Student: The target is a putative nucleic-acid-binding protein implicated in transcription termination, from Thermodesulfobacteriota: MGKGKHVPIRTCIFCGRKMAKYELLRLVLDDEKRPIWDRKKCLPGRGAYVCPRDECLRKLETQKGRRRLAKAFRGRLARENPELFKVLIEAAGGQDKYDQNQDL

The starting antibody Fv, with heavy chain (HC) and light chain (LC) each numbered sequentially, is: VH: EVQLVQSGAEVKKPGDSLKISCKGSGYSFTKSLIGWVRQKPGKGLEWMGIIYPGDSETRYSPSSLGQVSISVDKSISTAYLQWSSLKASDTAMYYCAREGPQPQYSSLSGEFDYWGQGTLVTVSS VL: QSVLTQPPSVSAAPGQKVTISCSGSNSNVGFLYVSWYQQLPETAPKLLIYENNKRPSGIPDRFSGSKSGTSATLGITGLQTGDEADYYCGTFDLRRLRTVFGTGTKVTVL

Co-folded model of the target and the binder:
Amino acid sequence: MGKGKHVPIRTCIFCGRKMAKYELLRLVLDDEKRPIWDRKKCLPGRGAYVCPRDECLRKLETQKGRRRLAKAFRGRLARENPELFKVLIEAAGGQDKYDQNQDL
Amino acid sequence: EVQLVQSGAEVKKPGDSLKISCKGSGYSFTKSLIGWVRQKPGKGLEWMGIIYPGDSETRYSPSSLGQVSISVDKSISTAYLQWSSLKASDTAMYYCAREGPQPQYSSLSGEFDYWGQGTLVTVSS
Amino acid sequence: QSVLTQPPSVSAAPGQKVTISCSGSNSNVGFLYVSWYQQLPETAPKLLIYENNKRPSGIPDRFSGSKSGTSATLGITGLQTGDEADYYCGTFDLRRLRTVFGTGTKVTVL
């Protein structure tokens, strides 16, 4: 009962690690087949999952990474979303300032 | 119009089980999320977890994972927070709060726009 | 460990302005939207500001929000005794993949 219940497992499209679904970013396609971040994990459709780590998210800017993303969506990816990807990469690449300073 | 009404205060002993409820009305229950927020006496707000009633997808904070269970009964628009064995450290006010559905154009949004009145849980020997 | 740090308290006379800081990081305040909550004594929190600087219907314009870098600020002008409350910032945190709240600030009207 309760806290040990089944947890869905998904695979990061870039590093291949299997992780709990709640530990991964979910990307889905909007109506124009542009990748968007399903932060609340409530949007319909096929999801592509990515680790929230800098080394995985930075692959969204690479040609190989974009081909991997297109493959994850079975070729249905029709538009890019570079502004979102920049936000995700920058948010992941910074070290938490207050976690560094917790000893002060 | 939007309302979240929680079950009444509870006085319990360590080891007791407990299930508290949060009934939503005035909106489409399955289109929004319900989060649970704990506030220990004299302390701040602590996010415990969240559920999407549409498919029952849940997520927990590290401190809540394995300690509580979040669930819904869609037929009566009600979310639950449940313990199998309470501890004295579970003494707190527990709030449910609604997080609206994510529009496709706004991945960065996220706020709790409506809150229940709170359920005080007191656990003492 | 608090992810979002706020001053424990601020105070001012009626009619004055107070500001409350919320210090975070790139993974939250820096690149994700900040919300603010007011918790009046013995009541549930209430949404005060969302998407950094927007007010829900019914929130007077003497409450304002802004952010710069990894710090967000709530401003309260024309301070009234009814504003005595605890105030919390909140945001999603990308590294933790969950909502985090600030440590809270008690506002006292002198």
């Amino acid at each position: 009962m309760g806290k040990g219940k089944h947890v869905p497992i998904r695979t990061c499209i870039f590093c291949g690690r299997k992780m709990a679904k709640y530990e991964l970013l979910r990307l889905v396609l909007d109506d124009e087949k542009r990748p968007i971040w399903d932060r609340k994990k409530c949007l319909p459709g096929r999801g592509a999952y990515v680790c929230p780590r800098d080394e995985c998210l930075r692959k969204l800017e690479t040609q190989k990474g974009r081909r991997r993303l297109a493959k994850a969506f079975r070729g249905r990816l029709a538009r890019e979303n570079p502004e979102l990807f920049k936000v995700l990469i920058e948010a992941a690449g910074g070290q938490d300032k207050y976690d560094q300073n917790q000893d002060l | 119009e939007v309302q979240l009404v929680q079950s009444g205060a509870e006085v319990k002993k360590p080891g007791d089980s407990l299930k508290i409820s949060c009934k939503g009305s005035g909106y489409s229950f399955t289109k929004s999320l319900i989060g649970w927020v704990r506030q220990k006496p004299g302390k701040g707000l602590e996010w415990m977890g969240i559920i999407y009633p549409g498919d029952s997808e849940t997520r927990y904070s590290p401190s809540s994972l394995g300690q509580v269970s979040i669930s819904v009964d869609k037929s009566i628009s009600t979310a639950y927070l449940q313990w199998s064995s309470l501890k004295a450290s579970d003494t707190a006010m527990y709030y449910c709060a609604r997080e609206g559905p994510q529009p496709q154009y706004s991945s960065l949004s996220g706020e709790f726009d409506y809150w229940g009145q709170g359920t005080l849980v007191t656990v003492s020997s | 460990q608090s992810v979002l740090t706020q001053p424990p308290s601020v105070s001012a006379a009626p009619g004055q302005k107070v500001t409350i800081s919320c210090s975070g990081s790139n993974s939250n305040v820096g690149f994700l939207y900040v919300s603010w909550y007011q918790q009046l004594p013995e009541t549930a929190p209430k949404l005060l500001i969302y998407e950094n600087n927007k007010r829900p219907s019914g929130i007077p314009d003497r409450f304002s929000g802004s952010k710069s870098g990894t710090s967000a600020t709530l401003g309260i002008t024309g301070l009234q005794t009814g504003d005595e409350a605890d105030y919390y910032c909140g945001t999603f945190d990308l590294r933790r993949l969950r909502t985090v709240f600030g440590t809270g600030t008690k506002v006292t009207v002198l």

Tutor: Every structure and outcome here comes from a computer prediction, not a laboratory measurement.

Student: Suppose I claim that LC F31H, L94F and R95N would impair recognition of the target. True?

Tutor: True, predicted recognition is greatly impaired. In the starting design, LC F31 rests against target E90 and A91, LC L94 nestles among target L25, W37, L88, A91 and A92, and LC R95 hydrogen-bonds to the target A92 backbone. The mutant has no reliable pose. A rigid ring at LC 94 may crowd that hydrophobic patch, but the three replacements cannot be separated.

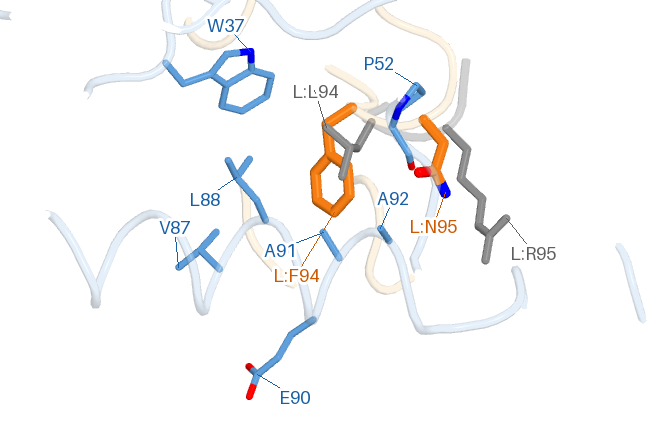
LC L94F and R95N overlaid on the earlier pose near target W37, L88 and A92, with old side chains gray, new ones orange and target residues blue. These views use one predicted model apiece and draw its polar contacts as dashes; the text counts only contacts that most of the models share.

Student: Is the effect of HC G100T, Q102N and Q104Y on affinity positive, negative or null?

Tutor: Strongly negative, as predicted. All lie in CDR-H3, where HC G100 makes a backbone hydrogen bond to target K40, HC Q102 bonds to the backbone of target W37, R39 and K40, and HC Q104 only grazes the surface. No dependable pose emerges. Asparagine may be too short for those bonds, or threonine may restrict the loop.

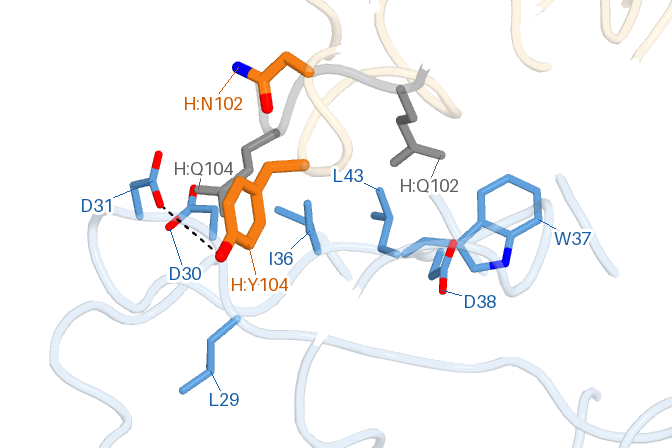
HC Q104Y and Q102N near target D30, I36, W37 and D38.

Student: Does the mutant with HC S109N, LC N26V and LC F31A enhance binding?

Tutor: No, modelled binding falls sharply. In the starting design, HC S109 makes a backbone hydrogen bond to target R39, while LC N26 brushes target E90 and A91 and LC F31 lies against them. Alanine removes that ring's surface, a possible cost, though the mutant's placement is too uncertain to tell.

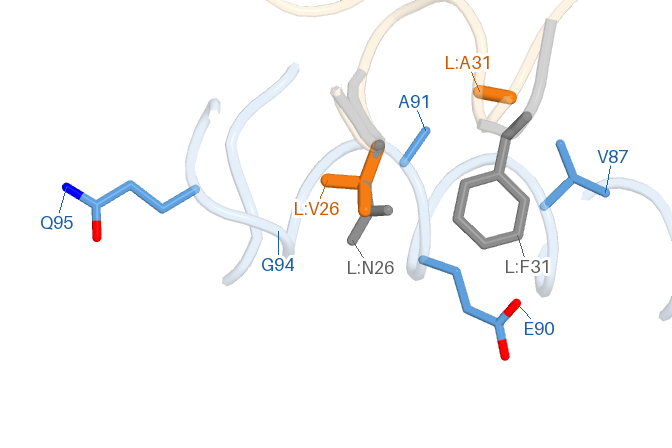
LC F31A and N26V overlaid on the earlier pose near target V87, E90 and A91.

Student: Are HC S107A, LC F31H and LC L32F harmful or helpful?

Tutor: Helpful, the prediction suggests. HC 107 goes from skimming target R39 to making a backbone hydrogen bond with it and touching target W37. LC H31 keeps the old contacts, adds target V87 and hydrogen-bonds to target E90, as phenylalanine's ring cannot. LC F32 meets target W37, as leucine did. Elsewhere, LC R95 reaches target Q95 and LC S25 loses its bond to target D96. Evidently F31H is acceptable in this company, and all three carry forward as the incumbent, our best design so far.

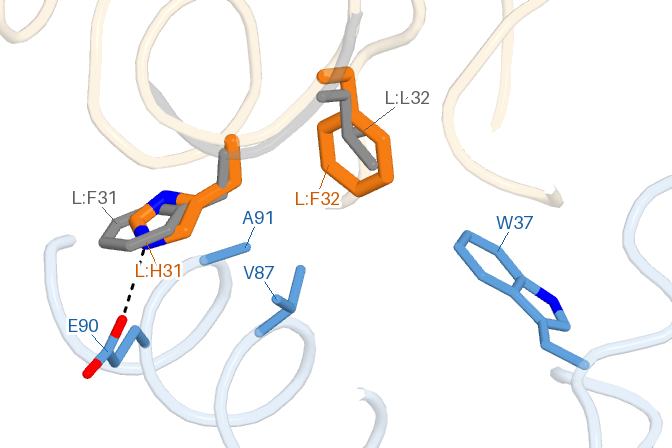
LC F31H and L32F beside target W37, V87, E90 and A91.

Student: Say we engineer in LC H31V, F32W and L97Y. Gain, loss or no real change?

Tutor: A large predicted loss, with no credible pose. Valine cannot supply LC H31's hydrogen bond to target E90. The other replacements add bulk where LC F32 meets target W37 and LC L97 meets target E23 and P52, so crowding is also possible.

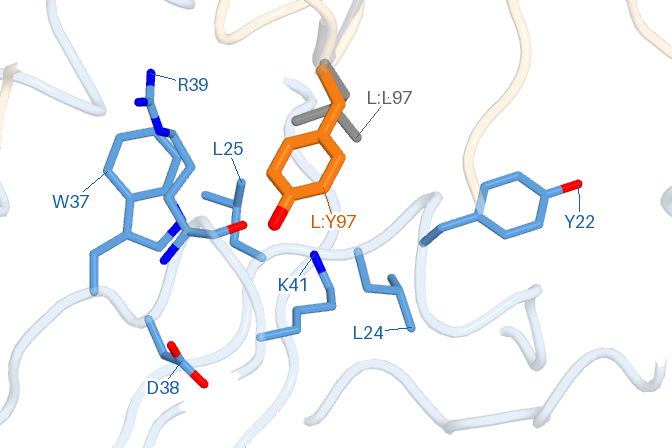
LC L97Y overlaid on the earlier pose near target Y22, L24 and L25.

Student: HC T58H, HC L108K and LC F92L would impair recognition. True?

Tutor: True, and severely so in the model. HC T58 and L108 make only glancing contacts, and their successors make no lasting ones. LC L92 still touches target W37 and R39, but the pose shifts, costing HC A107 its bond to target R39 and LC L94 its contact with target L25. Lysine at HC 108 may sit poorly near the positive target R39 and hydrophobic V87.

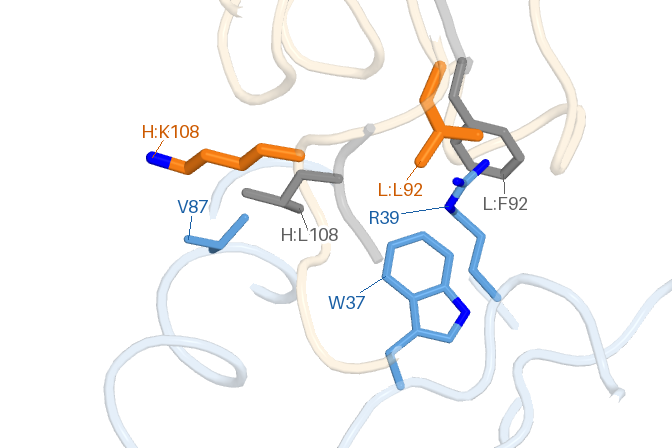
LC F92L and HC L108K near target W37, R39 and V87.

Student: What is the effect on affinity of HC R59I, LC N26M and LC R98L?

Tutor: Very negative in the prediction. In the incumbent, HC R59 lies against target Y22, close to the like charge of target K41, while LC N26 and R98 hardly meet the target. Isoleucine removes that potential repulsion, yet no trustworthy pose results. Arginine's contact with the tyrosine may matter more, but the contacts do not settle it.

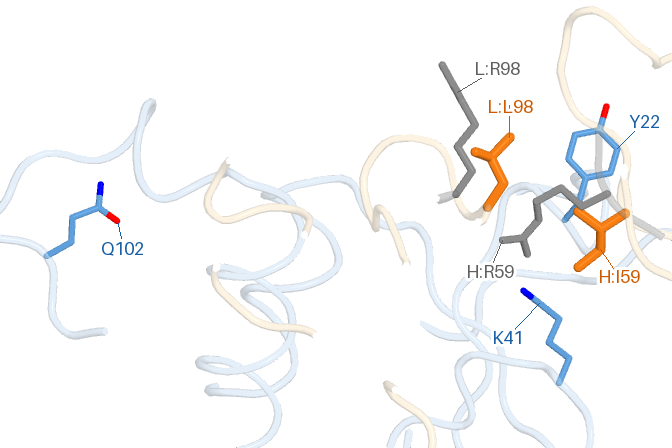
HC R59I and LC R98L near target Y22, K41 and Q102.

Student: Do HC G100R, LC F92L and LC L97A enhance binding?

Tutor: No, expected binding is much weaker, and the pose is unresolved. Arginine brings bulk and positive charge to HC 100, beside target K40. Meanwhile, both CDR-L3 side chains shrink, LC 92 against target W37 and R39, and LC 97 against target E23 and P52. Repulsion and lost packing are both plausible.

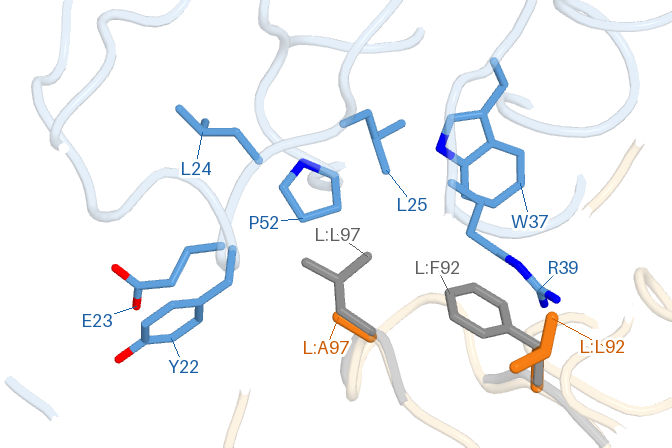
LC L97A and F92L overlaid on the earlier pose near target E23, W37, R39 and P52.

Student: Harmful or helpful: HC A107G, HC S109D and LC F92L?

Tutor: Very harmful, going by the model. At HC 107, glycine gives up alanine's packing on target W37 and backbone bond to target R39. HC D109 keeps its backbone bond, and LC L92 keeps the same neighbors. LC R96 gains a salt bridge to target D99, while LC L94 trades target L25 for P52. Every mutant with F92L has fared badly, hinting that a ring suits target W37 and R39 better, though it never appears alone.

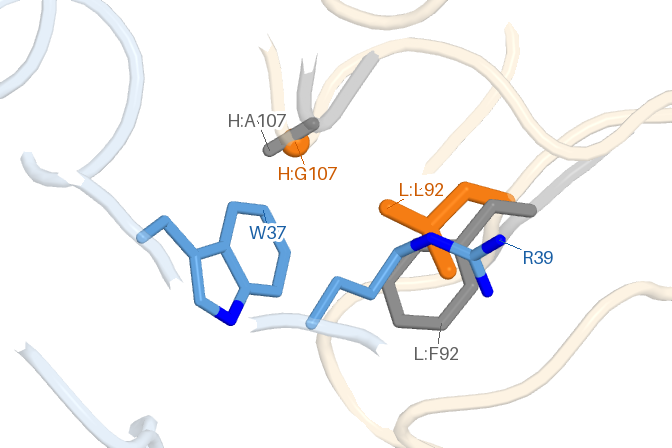
LC F92L and HC A107G beside target W37 and R39.

Student: Say we introduce HC G110D and LC L94M. Gain, loss or no real change?

Tutor: A predicted gain. LC M94 keeps target L25, W37, A91 and A92 and adds L88, perhaps because its flexible chain adapts to the patch. HC D110, like glycine, only brushes target R39, although its charge is complementary. Some contacts disappear, including HC E99's salt bridge to target R39, so the explanation is incomplete. Both replacements join the incumbent.

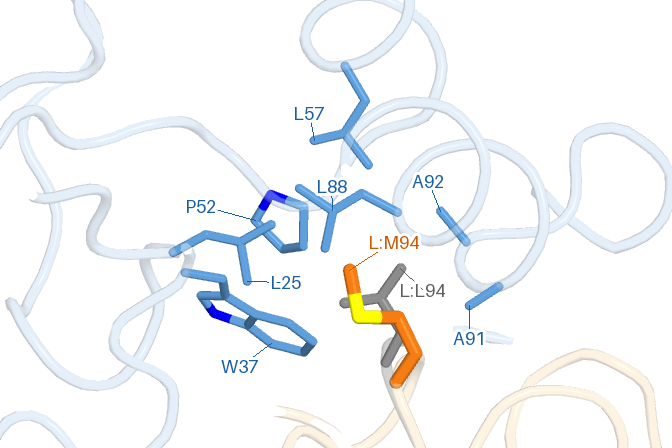
LC L94M among target L25, W37, L88, A91 and A92.

Student: HC L33H, E57D and L108F would impair recognition. True?

Tutor: Not true; predicted recognition improves. In CDR-H1, HC H33 keeps leucine's contact with target K40 and adds a hydrogen bond to its backbone, plus contact with target C42. In CDR-H2, the shorter HC D57 loses packing on target K21 but keeps the salt bridge. HC F108 covers target W37, L84 and V87, a hydrophobic surface leucine scarcely reached. The pose shifts, and HC Y105 picks up backbone bonds to target R39 and K40 as HC G100 and Q102 lose contacts. All three enter the incumbent and share the credit.

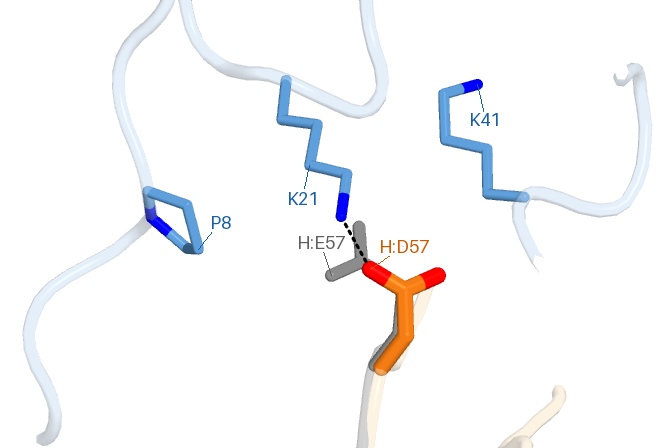
HC E57D near target P8, K21 and K41.

Student: Are HC Y52R, LC S27A and LC L97D positive, negative or null for affinity?

Tutor: Markedly negative by prediction, with no convincing pose. In the incumbent, HC Y52 leans on target C42, LC S27 grazes target A91, and LC L97 touches target E23. Aspartate could repel that glutamate, and arginine brings positive charge toward a lysine-rich loop.

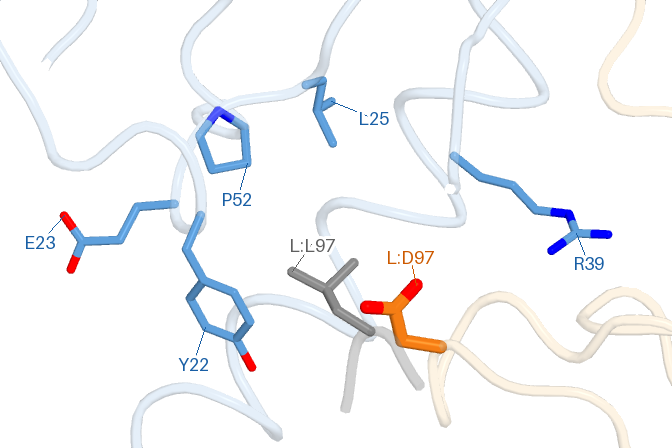
LC L97D near target Y22, E23 and L25.

Student: Does combining HC E99D, HC A107S and LC H31Y enhance binding?

Tutor: No, computed binding drops considerably. HC D99 retains the salt bridge to target K40 but loses the packing. HC S107 swaps packing on target W37 for a bond to its backbone. LC Y31 keeps target V87 but loses E90 and A91. The pose moves, and although HC D110 gains a salt bridge to target K40, HC Y105 loses its hold on target R39 and K40. The new polar contacts seemingly cannot compensate.

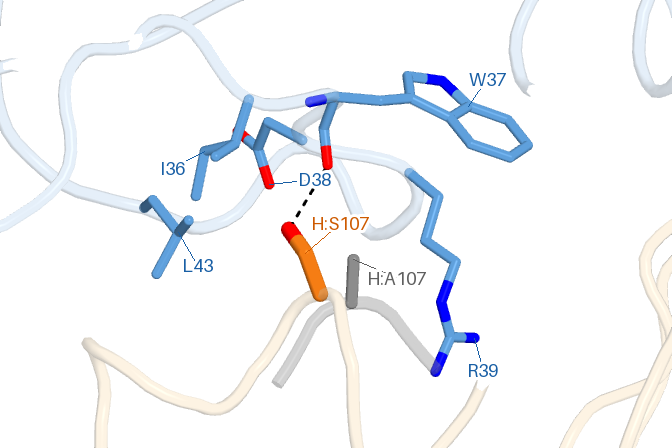
HC A107S near target W37, D38 and R39.

Student: Are LC F92Y and M94L harmful or helpful?

Tutor: Neither, as far as the prediction shows. LC Y92 preserves the aromatic contact with target W37 and R39, and LC L94 meets the same residues as methionine, including target L88. LC F32 loses target A91. These conservative swaps appear tolerated together, which cautions against crediting methionine alone for the earlier gain. The incumbent stays.

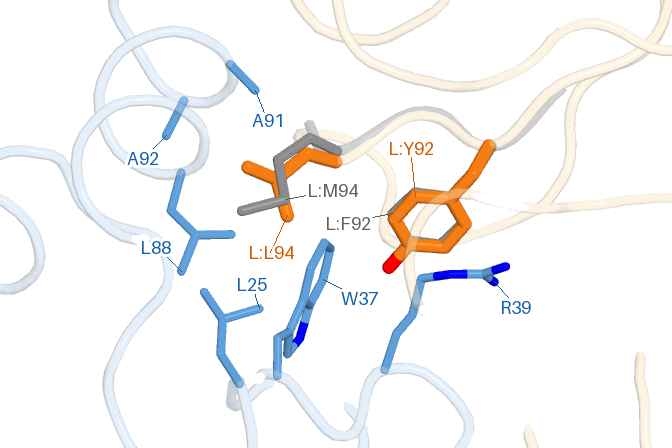
LC M94L and F92Y near target L25, W37, R39 and L88.

Student: Say we make HC Y52D, HC R59S and LC R96K. Gain, loss or no real change?

Tutor: A heavy loss is predicted, and the pose is unreliable. The HC replacements remove large side chains from target C42 and Y22. LC R96 pairs with target D103 and touches L104; lysine keeps the charge but lacks arginine's broad, flat tip. Any of these could contribute.

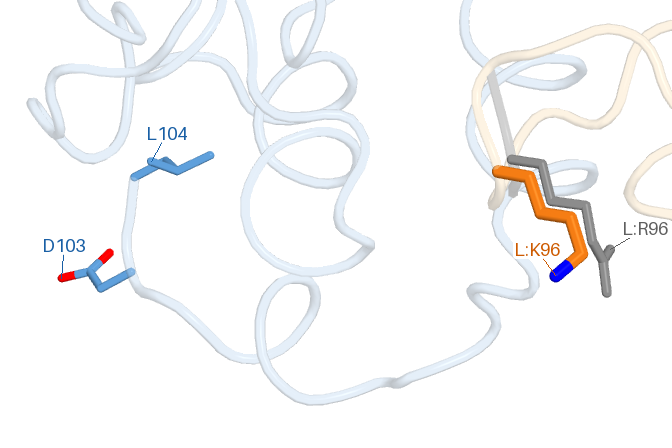
LC R96K beside target D103 and L104.

Student: HC Y52V and S106R would impair recognition. True?

Tutor: True, modelled recognition suffers badly. At HC 52, valine leaves target C42 and only skims K40. At HC 106, serine's backbone bond to target K40 gives way to an arginine with no stable contact. The pose shifts, and HC H33 and Y105 lose backbone bonds to the target, although LC S27 gains one. Lost aromatic packing and added positive charge may both disturb the fit.

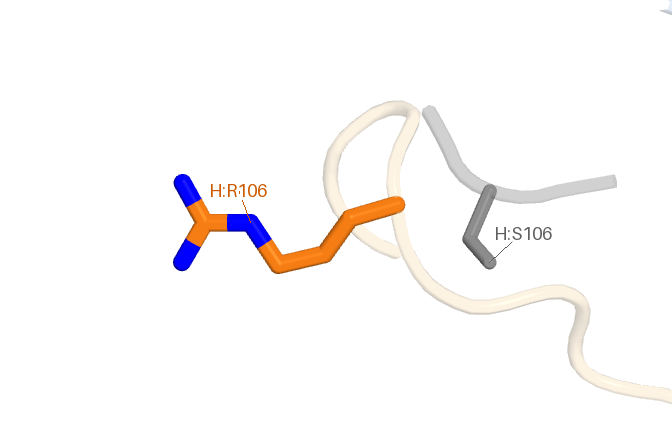
HC S106R, with no target residue close enough to be drawn.

Student: Which design is best overall, and what does this target want?

Tutor: The incumbent with HC L33H, E57D, S107A, L108F and G110D, plus LC F31H, L32F and L94M. Its modelled interface is confident, and its predicted binding far exceeds the starting design's: VH: EVQLVQSGAEVKKPGDSLKISCKGSGYSFTKSHIGWVRQKPGKGLEWMGIIYPGDSDTRYSPSSLGQVSISVDKSISTAYLQWSSLKASDTAMYYCAREGPQPQYSAFSDEFDYWGQGTLVTVSS VL: QSVLTQPPSVSAAPGQKVTISCSGSNSNVGHFYVSWYQQLPETAPKLLIYENNKRPSGIPDRFSGSKSGTSATLGITGLQTGDEADYYCGTFDMRRLRTVFGTGTKVTVL

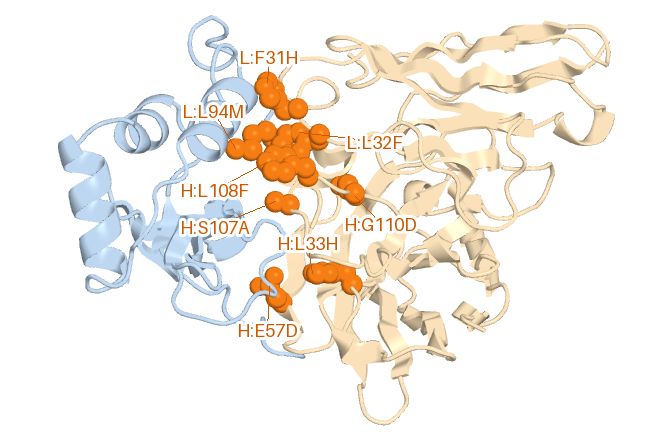
The final complex, with the target pale blue, the binder pale orange and side chains that differ from the start as orange spheres.

Tutor: The predictions favor hydrophobic cover around target W37: alanine at HC 107, aromatic rings at HC 108, LC 32 and LC 92, and methionine or leucine at LC 94. Histidine suits LC 31, against target V87, E90 and A91.

Along target R39 to C42, they favor backbone hydrogen bonds involving HC H33, Y105, S106, A107 and S109, with HC Y52 against the cysteine. Acidic HC D57, E99 and D110 pair with target K21, K40 and R39 respectively, and LC R96 pairs with target D103.

They disfavor new positive charges near that basic loop, shrinking LC 92 to leucine, and replacing HC Y52, HC R59 or LC L97. Each of those changes comes bundled with others, so the warnings are firmer for the combinations than for any single residue.